Side-chain replacements in a minibinder against RlmH

A phenylalanine near the C-terminus stood out at this site, its ring set in a hydrophobic patch bordered by lysines. It belonged to the target, the rRNA large subunit m3Psi methyltransferase RlmH from an unclassified Candidatus Arthromitus. All structures here were predicted and all binding outcomes computed from them, so nothing was measured.

Target sequence: MLREVSLISVGILKDYFKKIENNYKGKINFINIKESNKRLESNSILNMINKNKNSLYVLFDLNGTKNLNEINKIKNINKHVYFIIGGSEGVCDEVRNKCNYVIKLSDFTYPHQIFKLIALQFVEKMFLK

Starting 90-residue minibinder: DEDEEEDDFDFLILELIIYLLFTVELPLDEDEVDKDEIKDLIKELKEFLKILRIMQKEAAKDGDSKQYKAIRIAIKQVRKLIDKLKEKIK

The binder began with two helices against the target. From helix 1, F9, I13 and L16 gathered around that phenylalanine, target F122, while D10 formed a salt bridge with target K66. From helix 2, L41 met target Y16, E44 hydrogen-bonded to the target backbone, and F48, I51, I54 and M55 lay along the target loop carrying F108 and Y110. Each candidate was made from the best design so far, the incumbent, and compared with it.

Per the model, the first candidate, L12V, probably impaired recognition of the target. Leucine at this helix 1 position had rested against target M126, whereas valine only grazed target L105. The shorter side chain presumably could not reach the methionine, and the starting design was retained.

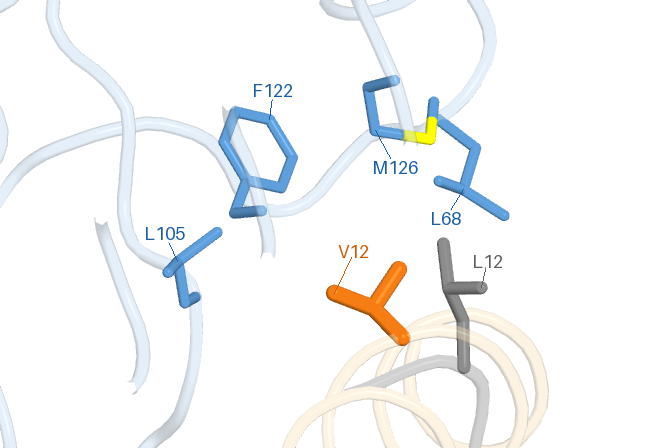
L12V is shown with the old side chain in gray, the new one in orange, and target L68, L105, F122 and M126 in blue. The close-ups each come from a single predicted structure, whose polar contacts are dashed; the text counts only contacts that most of the models share.

Scoring E44K with M55Q suggested much poorer binding. In helix 2, E44 had hydrogen-bonded to the backbone of target Q113 and I114, and M55 had touched target F108. The candidate could not be placed reliably and was dropped. Lysine cannot accept hydrogen bonds from backbone amides as a carboxylate does, a plausible cause, although M55Q may have contributed.

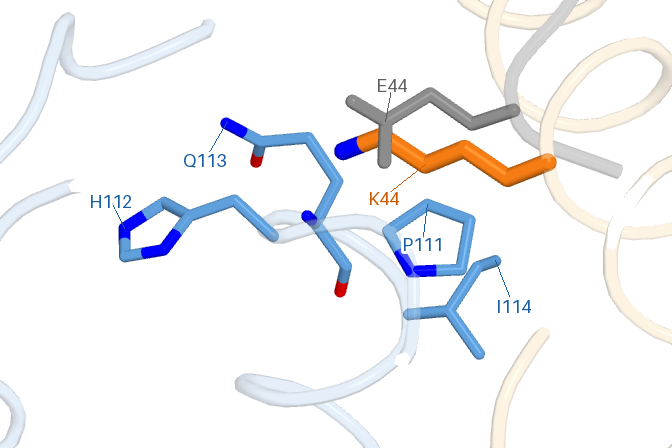
E44K, laid onto the earlier design's pose, is shown beside target P111, H112, Q113 and I114.

The next mutant carried E5M and E44S; its predicted binding was greatly diminished. Binder E5 had only skimmed target residues K66 to N69, so suspicion fell more on serine, probably too short to reach the backbone that E44 had held. No dependable pose emerged to check this, and neither replacement was kept.

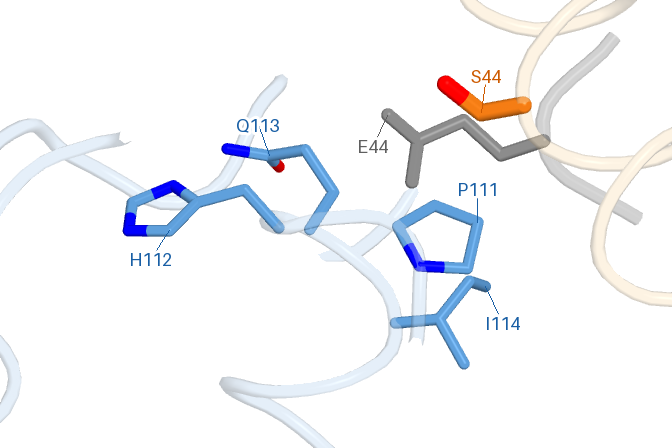
E44S is shown with target residues P111 through I114.

D36K, according to the model, probably weakened recognition. Neither aspartate nor lysine at this helix 2 position made a lasting contact with the target. Further along the helix, binder L45 lost its packing against target I114, but the contacts did not reveal how the charge reversal would cause that. The incumbent stayed.

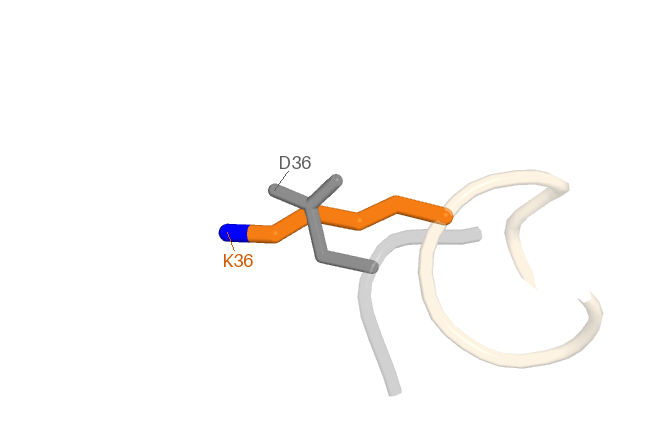
D36K is shown with no target residue near enough to draw.

Evaluating V24Q with E30V pointed to much poorer predicted binding. In helix 1, V24 had brushed target Q121 and E30 had lain against target K19; neither new residue engaged the target consistently. Removing an acid from beside a lysine may have hurt, as may the polar amide at 24, and the pair was discarded.

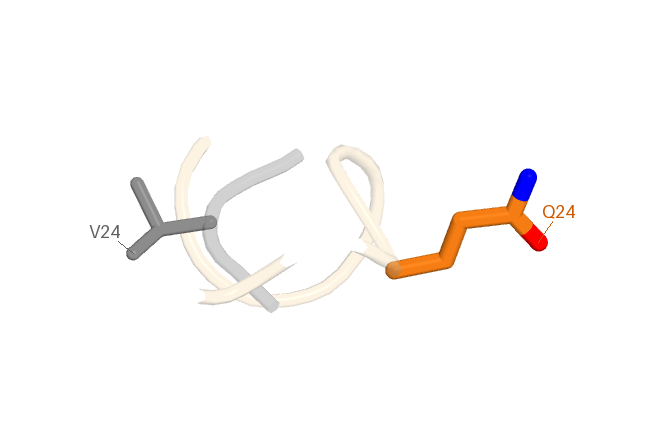
V24Q is shown with the old binder laid onto the new pose and no target residue within drawing range.

In the mutant combining V24M and M55N, computed binding was enhanced. Methionine reached target Y16, F17 and I20, and the residue made a backbone hydrogen bond to Y16, while N55 stayed against target F108 like its predecessor. Binder L28 and L41 picked up target Y16 and F17, respectively, although P27 and E37 gave up some packing. The long, flexible hydrophobe at 24 seemed the likelier contributor, but it was never tested alone. Both replacements passed into the new incumbent.

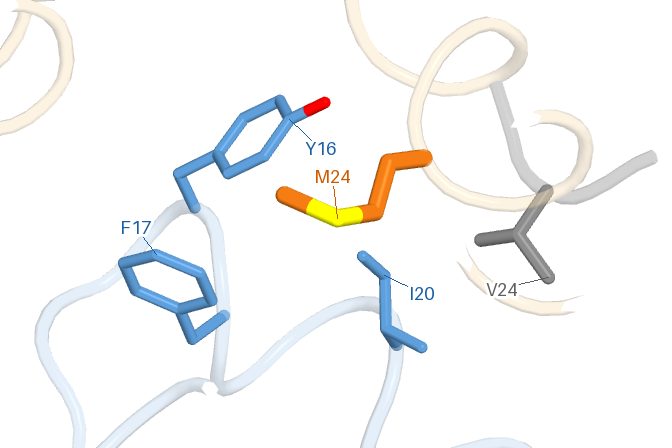
V24M is shown near target Y16, F17 and I20, with the old binder laid onto the new pose.

The model indicated that F9L with E30L probably impaired recognition severely. The ring of binder F9 had spanned target K66, L68, I71, K104, L105 and F122, and leucine let go of I71 and K104. Position 30 had no stable contact before or after, so an underfilled pocket at 9 was the simpler reading. The incumbent stood.

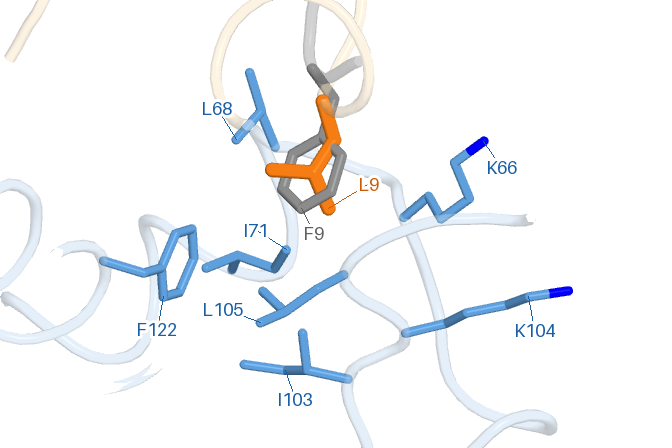
F9L is shown among target K66, L68, I71, K104, L105 and F122.

Scoring E6Y with E44L suggested far weaker binding. Binder E6 had leaned on target K66, and E44 had touched target F17 and P111 while hydrogen-bonding to the Q113 backbone. A leucine side chain cannot make that bond, and tyrosine removed a negative charge beside the lysine. Either could have mattered; the candidate had no trustworthy pose and was set aside.

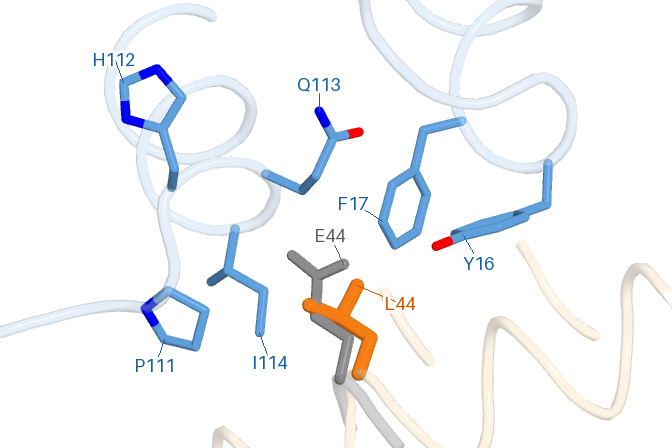
E44L is shown with target Y16, F17 and P111 through I114.

With E44D alone, predicted binding was essentially preserved. The shorter acid lost target F17 and the backbone bond to Q113, but remained against P111 and formed a salt bridge with target K14. One polar interaction apparently paid for the other. With no clear gain, the incumbent kept its glutamate.

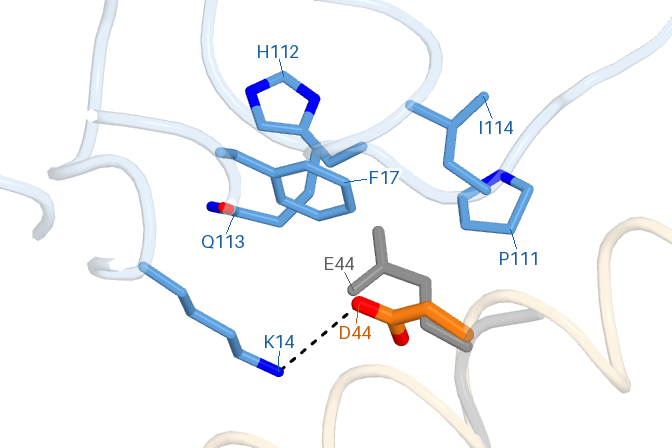
E44D is shown near target K14, F17, P111 and Q113.

Per the model, L20Q probably did great harm to recognition. This helix 1 leucine had sat against target L117 and Q121, and with glutamine the binder found no convincing placement. Burying an amide against a largely aliphatic surface would cost it its water, which could account for the result. Leucine was retained.

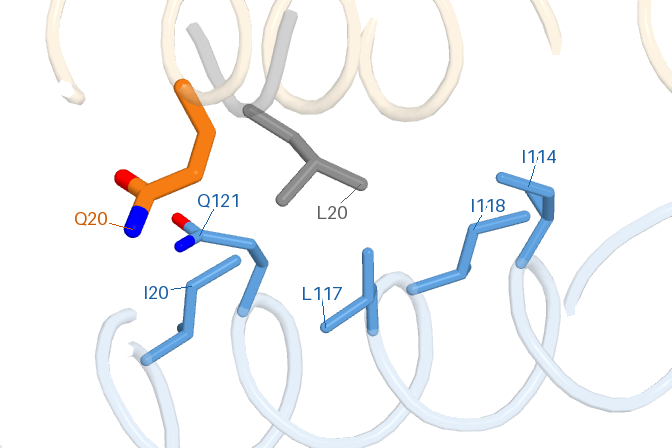
L20Q is shown facing target I20, I114, L117, I118 and Q121.

The calculation for L16F with L28F suggested much poorer binding. Binder L16 had fitted against target Q121, F122 and K125, but phenylalanine lay against I114, L117 and I118 in a shifted pose. Binder position 28 came away from target Y16, and F9 lost target K66, I71 and K104. Added bulk seemed to have displaced helix 1, though neither ring could be blamed alone, and both were rejected.

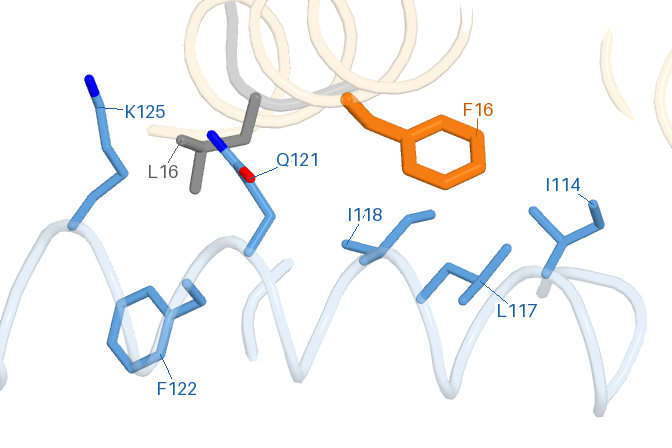
L16F is shown with target I114, L117, I118, Q121, F122 and K125.

The next mutant was L16V; its modelled binding was enhanced. Valine kept target Q121 and F122 and exchanged K125 for I118. On either side, binder L12 gained packing against target M126, and binder L20 against target I118. A smaller hydrophobe here may have let the helix settle more snugly, and this candidate became the incumbent.

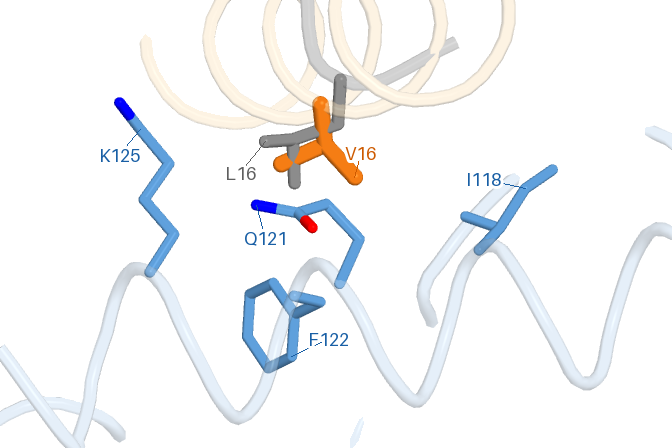
L16V is shown beside target I118, Q121, F122 and K125.

E44D was then tried on this incumbent and, per the model, probably impaired recognition severely. Glutamate had hydrogen-bonded to target Q113; aspartate again bridged to target K14, this time keeping F17. Binder I17 lost target Y110 and M24 lost its packing on target Y16, despite new salt bridges elsewhere. The contacts did not fully explain why a previously neutral replacement now cost so much, but its tolerance evidently depended on the rest of the binder. E44 remained.

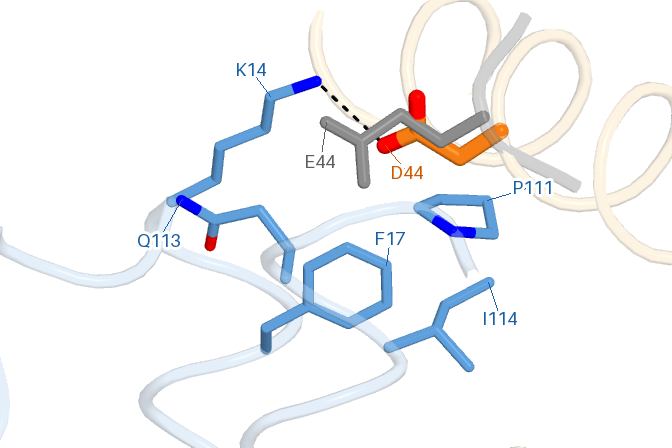
E44D is shown with target K14, F17, P111, Q113 and I114.

Scoring D10E with M24K suggested a large loss of binding. Binder D10 had paired with target K66 while sitting near the like-charged target D107, and M24 had covered target Y16, F17 and I20. A charged amine would suit that nonpolar patch poorly, and the longer acid might have upset the salt bridge. No reliable pose was available to distinguish these ideas, and the incumbent held.

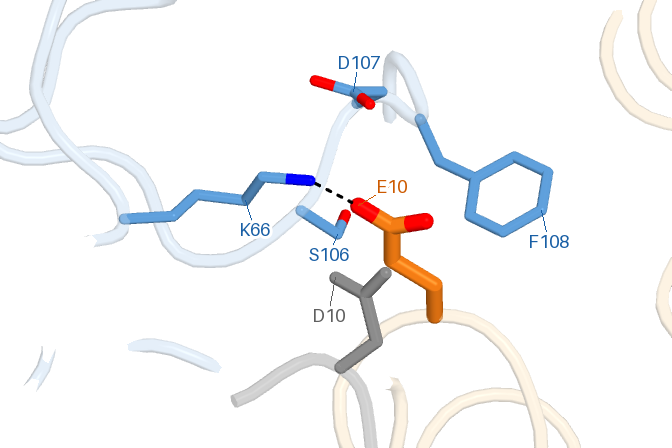
D10E is shown near target K66, S106, D107 and F108.

For the mutant bearing Y19E and P27Q, predicted binding was enhanced. Binder Y19 had simply rested on target Q121, whereas glutamate hydrogen-bonded to it and formed a salt bridge with target K125. Further along helix 1, Q27 kept proline's contacts with target Y16 and I20 and added a hydrogen bond to N23. Binder N55 also gained a hydrogen bond to target Y110, though M24 slipped off target F17. Both replacements supplied polar partners, so either or both could have helped, and both were carried forward.

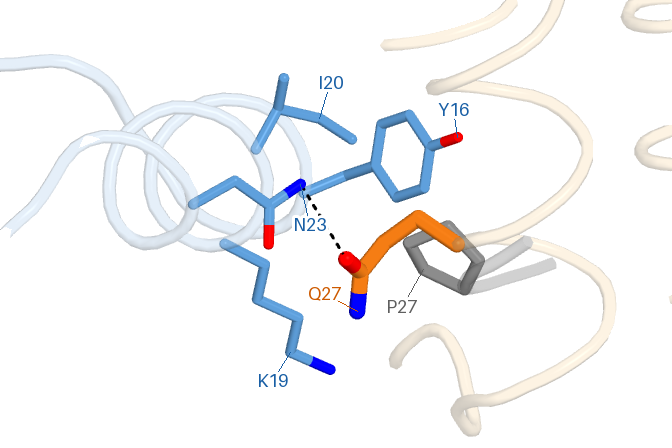
P27Q is shown with target Y16, K19, I20 and N23.

By the model's account, V16D with E37N probably impaired recognition. Aspartate formed a salt bridge with target K125 but abandoned I118 and F122, and binder L12 lost target K125 and M126. In helix 2, N37 turned an unfavorable charge pairing with target D15 into a hydrogen bond. The lost hydrophobic packing seemingly outweighed these polar gains, and the candidate was dropped.

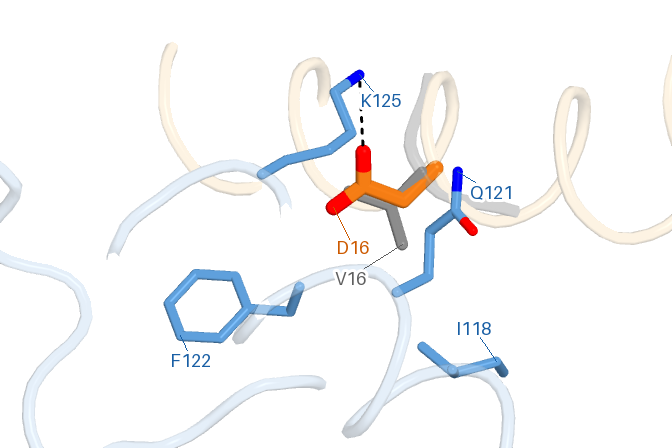
V16D is shown against target I118, Q121, F122 and K125.

Scoring L41A suggested roughly unchanged binding. Alanine in helix 2 still touched target Y16 and F17. Binder M24 regained target F17, while Q27 and V33 left target Y16. Leucine's full bulk thus appeared dispensable, but trimming it brought no clear benefit and L41 stayed.

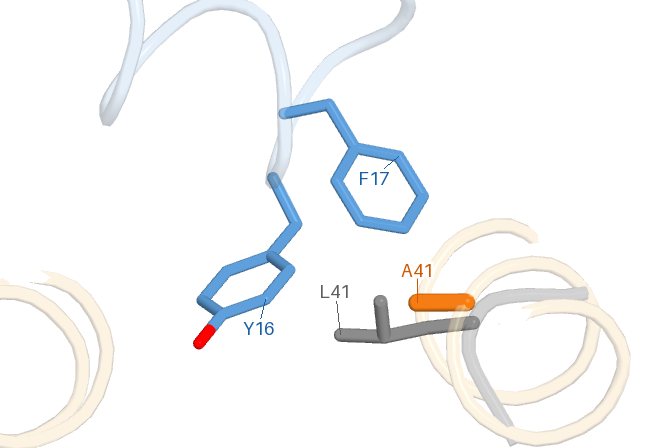
L41A is shown beside target Y16 and F17.

In the mutant with L20V and I51G, computed binding was about preserved. Valine held on to target L117 and I118 and added Q121, consistent with position 20 needing a nonpolar side chain more than leucine specifically. Binder I51 had covered target F108 and Y110, whereas glycine scarcely reached F108. A gain at one position may have masked a loss at the other, and neither was adopted.

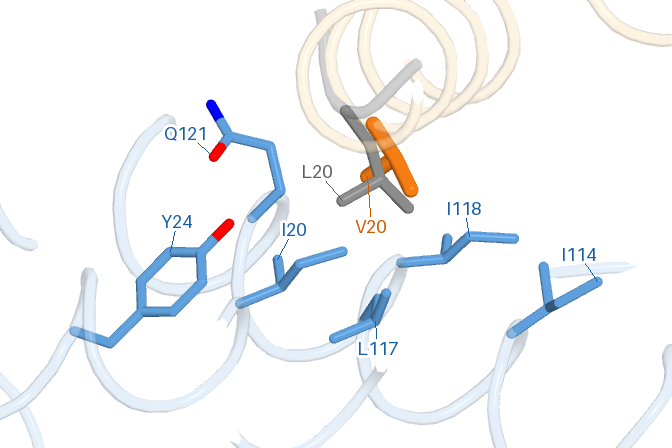
L20V is shown among target I20, Y24, I114, L117, I118 and Q121.

Per the model, D8E with F11A probably left recognition intact. In helix 1, the longer acid settled against target L68, which aspartate had only brushed, and position 11 made no persistent contact as either residue. Both positions looked peripheral, and the incumbent was unchanged.

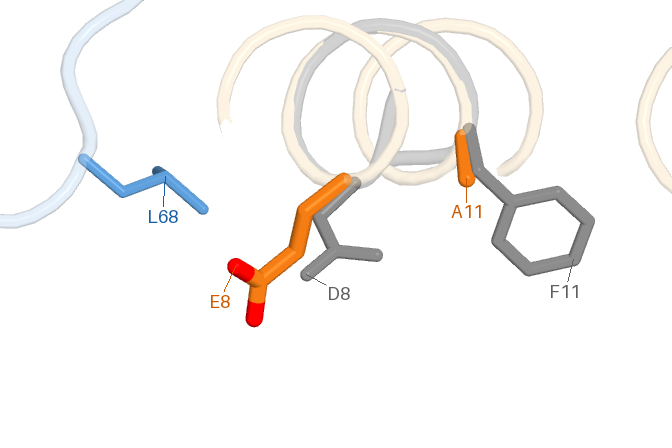
D8E and F11A are shown with target L68.

The best design overall was therefore the one carrying L16V, Y19E, V24M, P27Q and M55N. It was predicted to bind far better than the start, with a confidently modelled interface.

Final sequence: DEDEEEDDFDFLILEVIIELLFTMELQLDEDEVDKDEIKDLIKELKEFLKILRINQKEAAKDGDSKQYKAIRIAIKQVRKLIDKLKEKIK

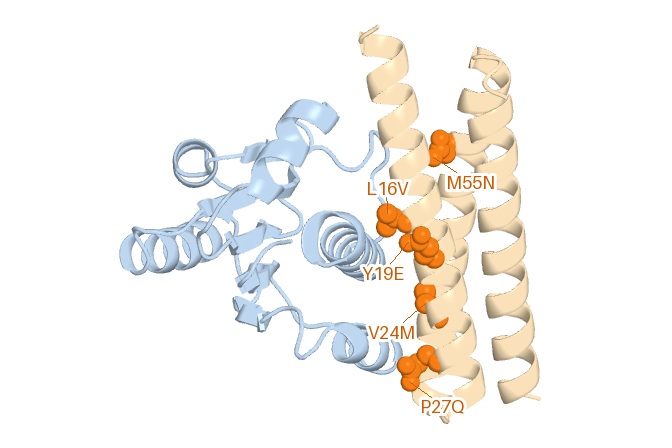
The whole final complex is shown with the target in pale blue, the binder in pale orange, and side chains that differ from the start as orange spheres.

The predictions favored a binder whose first helix matched the target's hydrophobic surface in size as well as character. That meant phenylalanine at 9 for the pocket around target I71, L105 and F122, leucine at 12 to reach target M126, a compact valine at 16 against target I118 and F122, leucine or valine at 20 against target L117, and methionine at 24 over target Y16 and I20. Around this core they favored matched polar partners: acids at 10 and 19 for target K66 and K125, and amides at 27 and 55 for target N23 and Y110. Of these positions, only 12, 16 and 20 were tested singly, so the other preferences were less certain.

On helix 2, the predictions favored keeping glutamate at 44 near target Q113, with aspartate an unreliable substitute. Binder F48 lay against target Y110, P111, I114 and I118 but was never varied, while position 41 tolerated alanine. Candidates were predicted to bind worse when they removed the acid at 44, shortened 9 or 12, put a ring or a charge at 16, or brought glutamine to 20 or glutamine or lysine to 24. New salt bridges did not rescue predicted binding in the candidates that gave up packing at the hydrophobic core.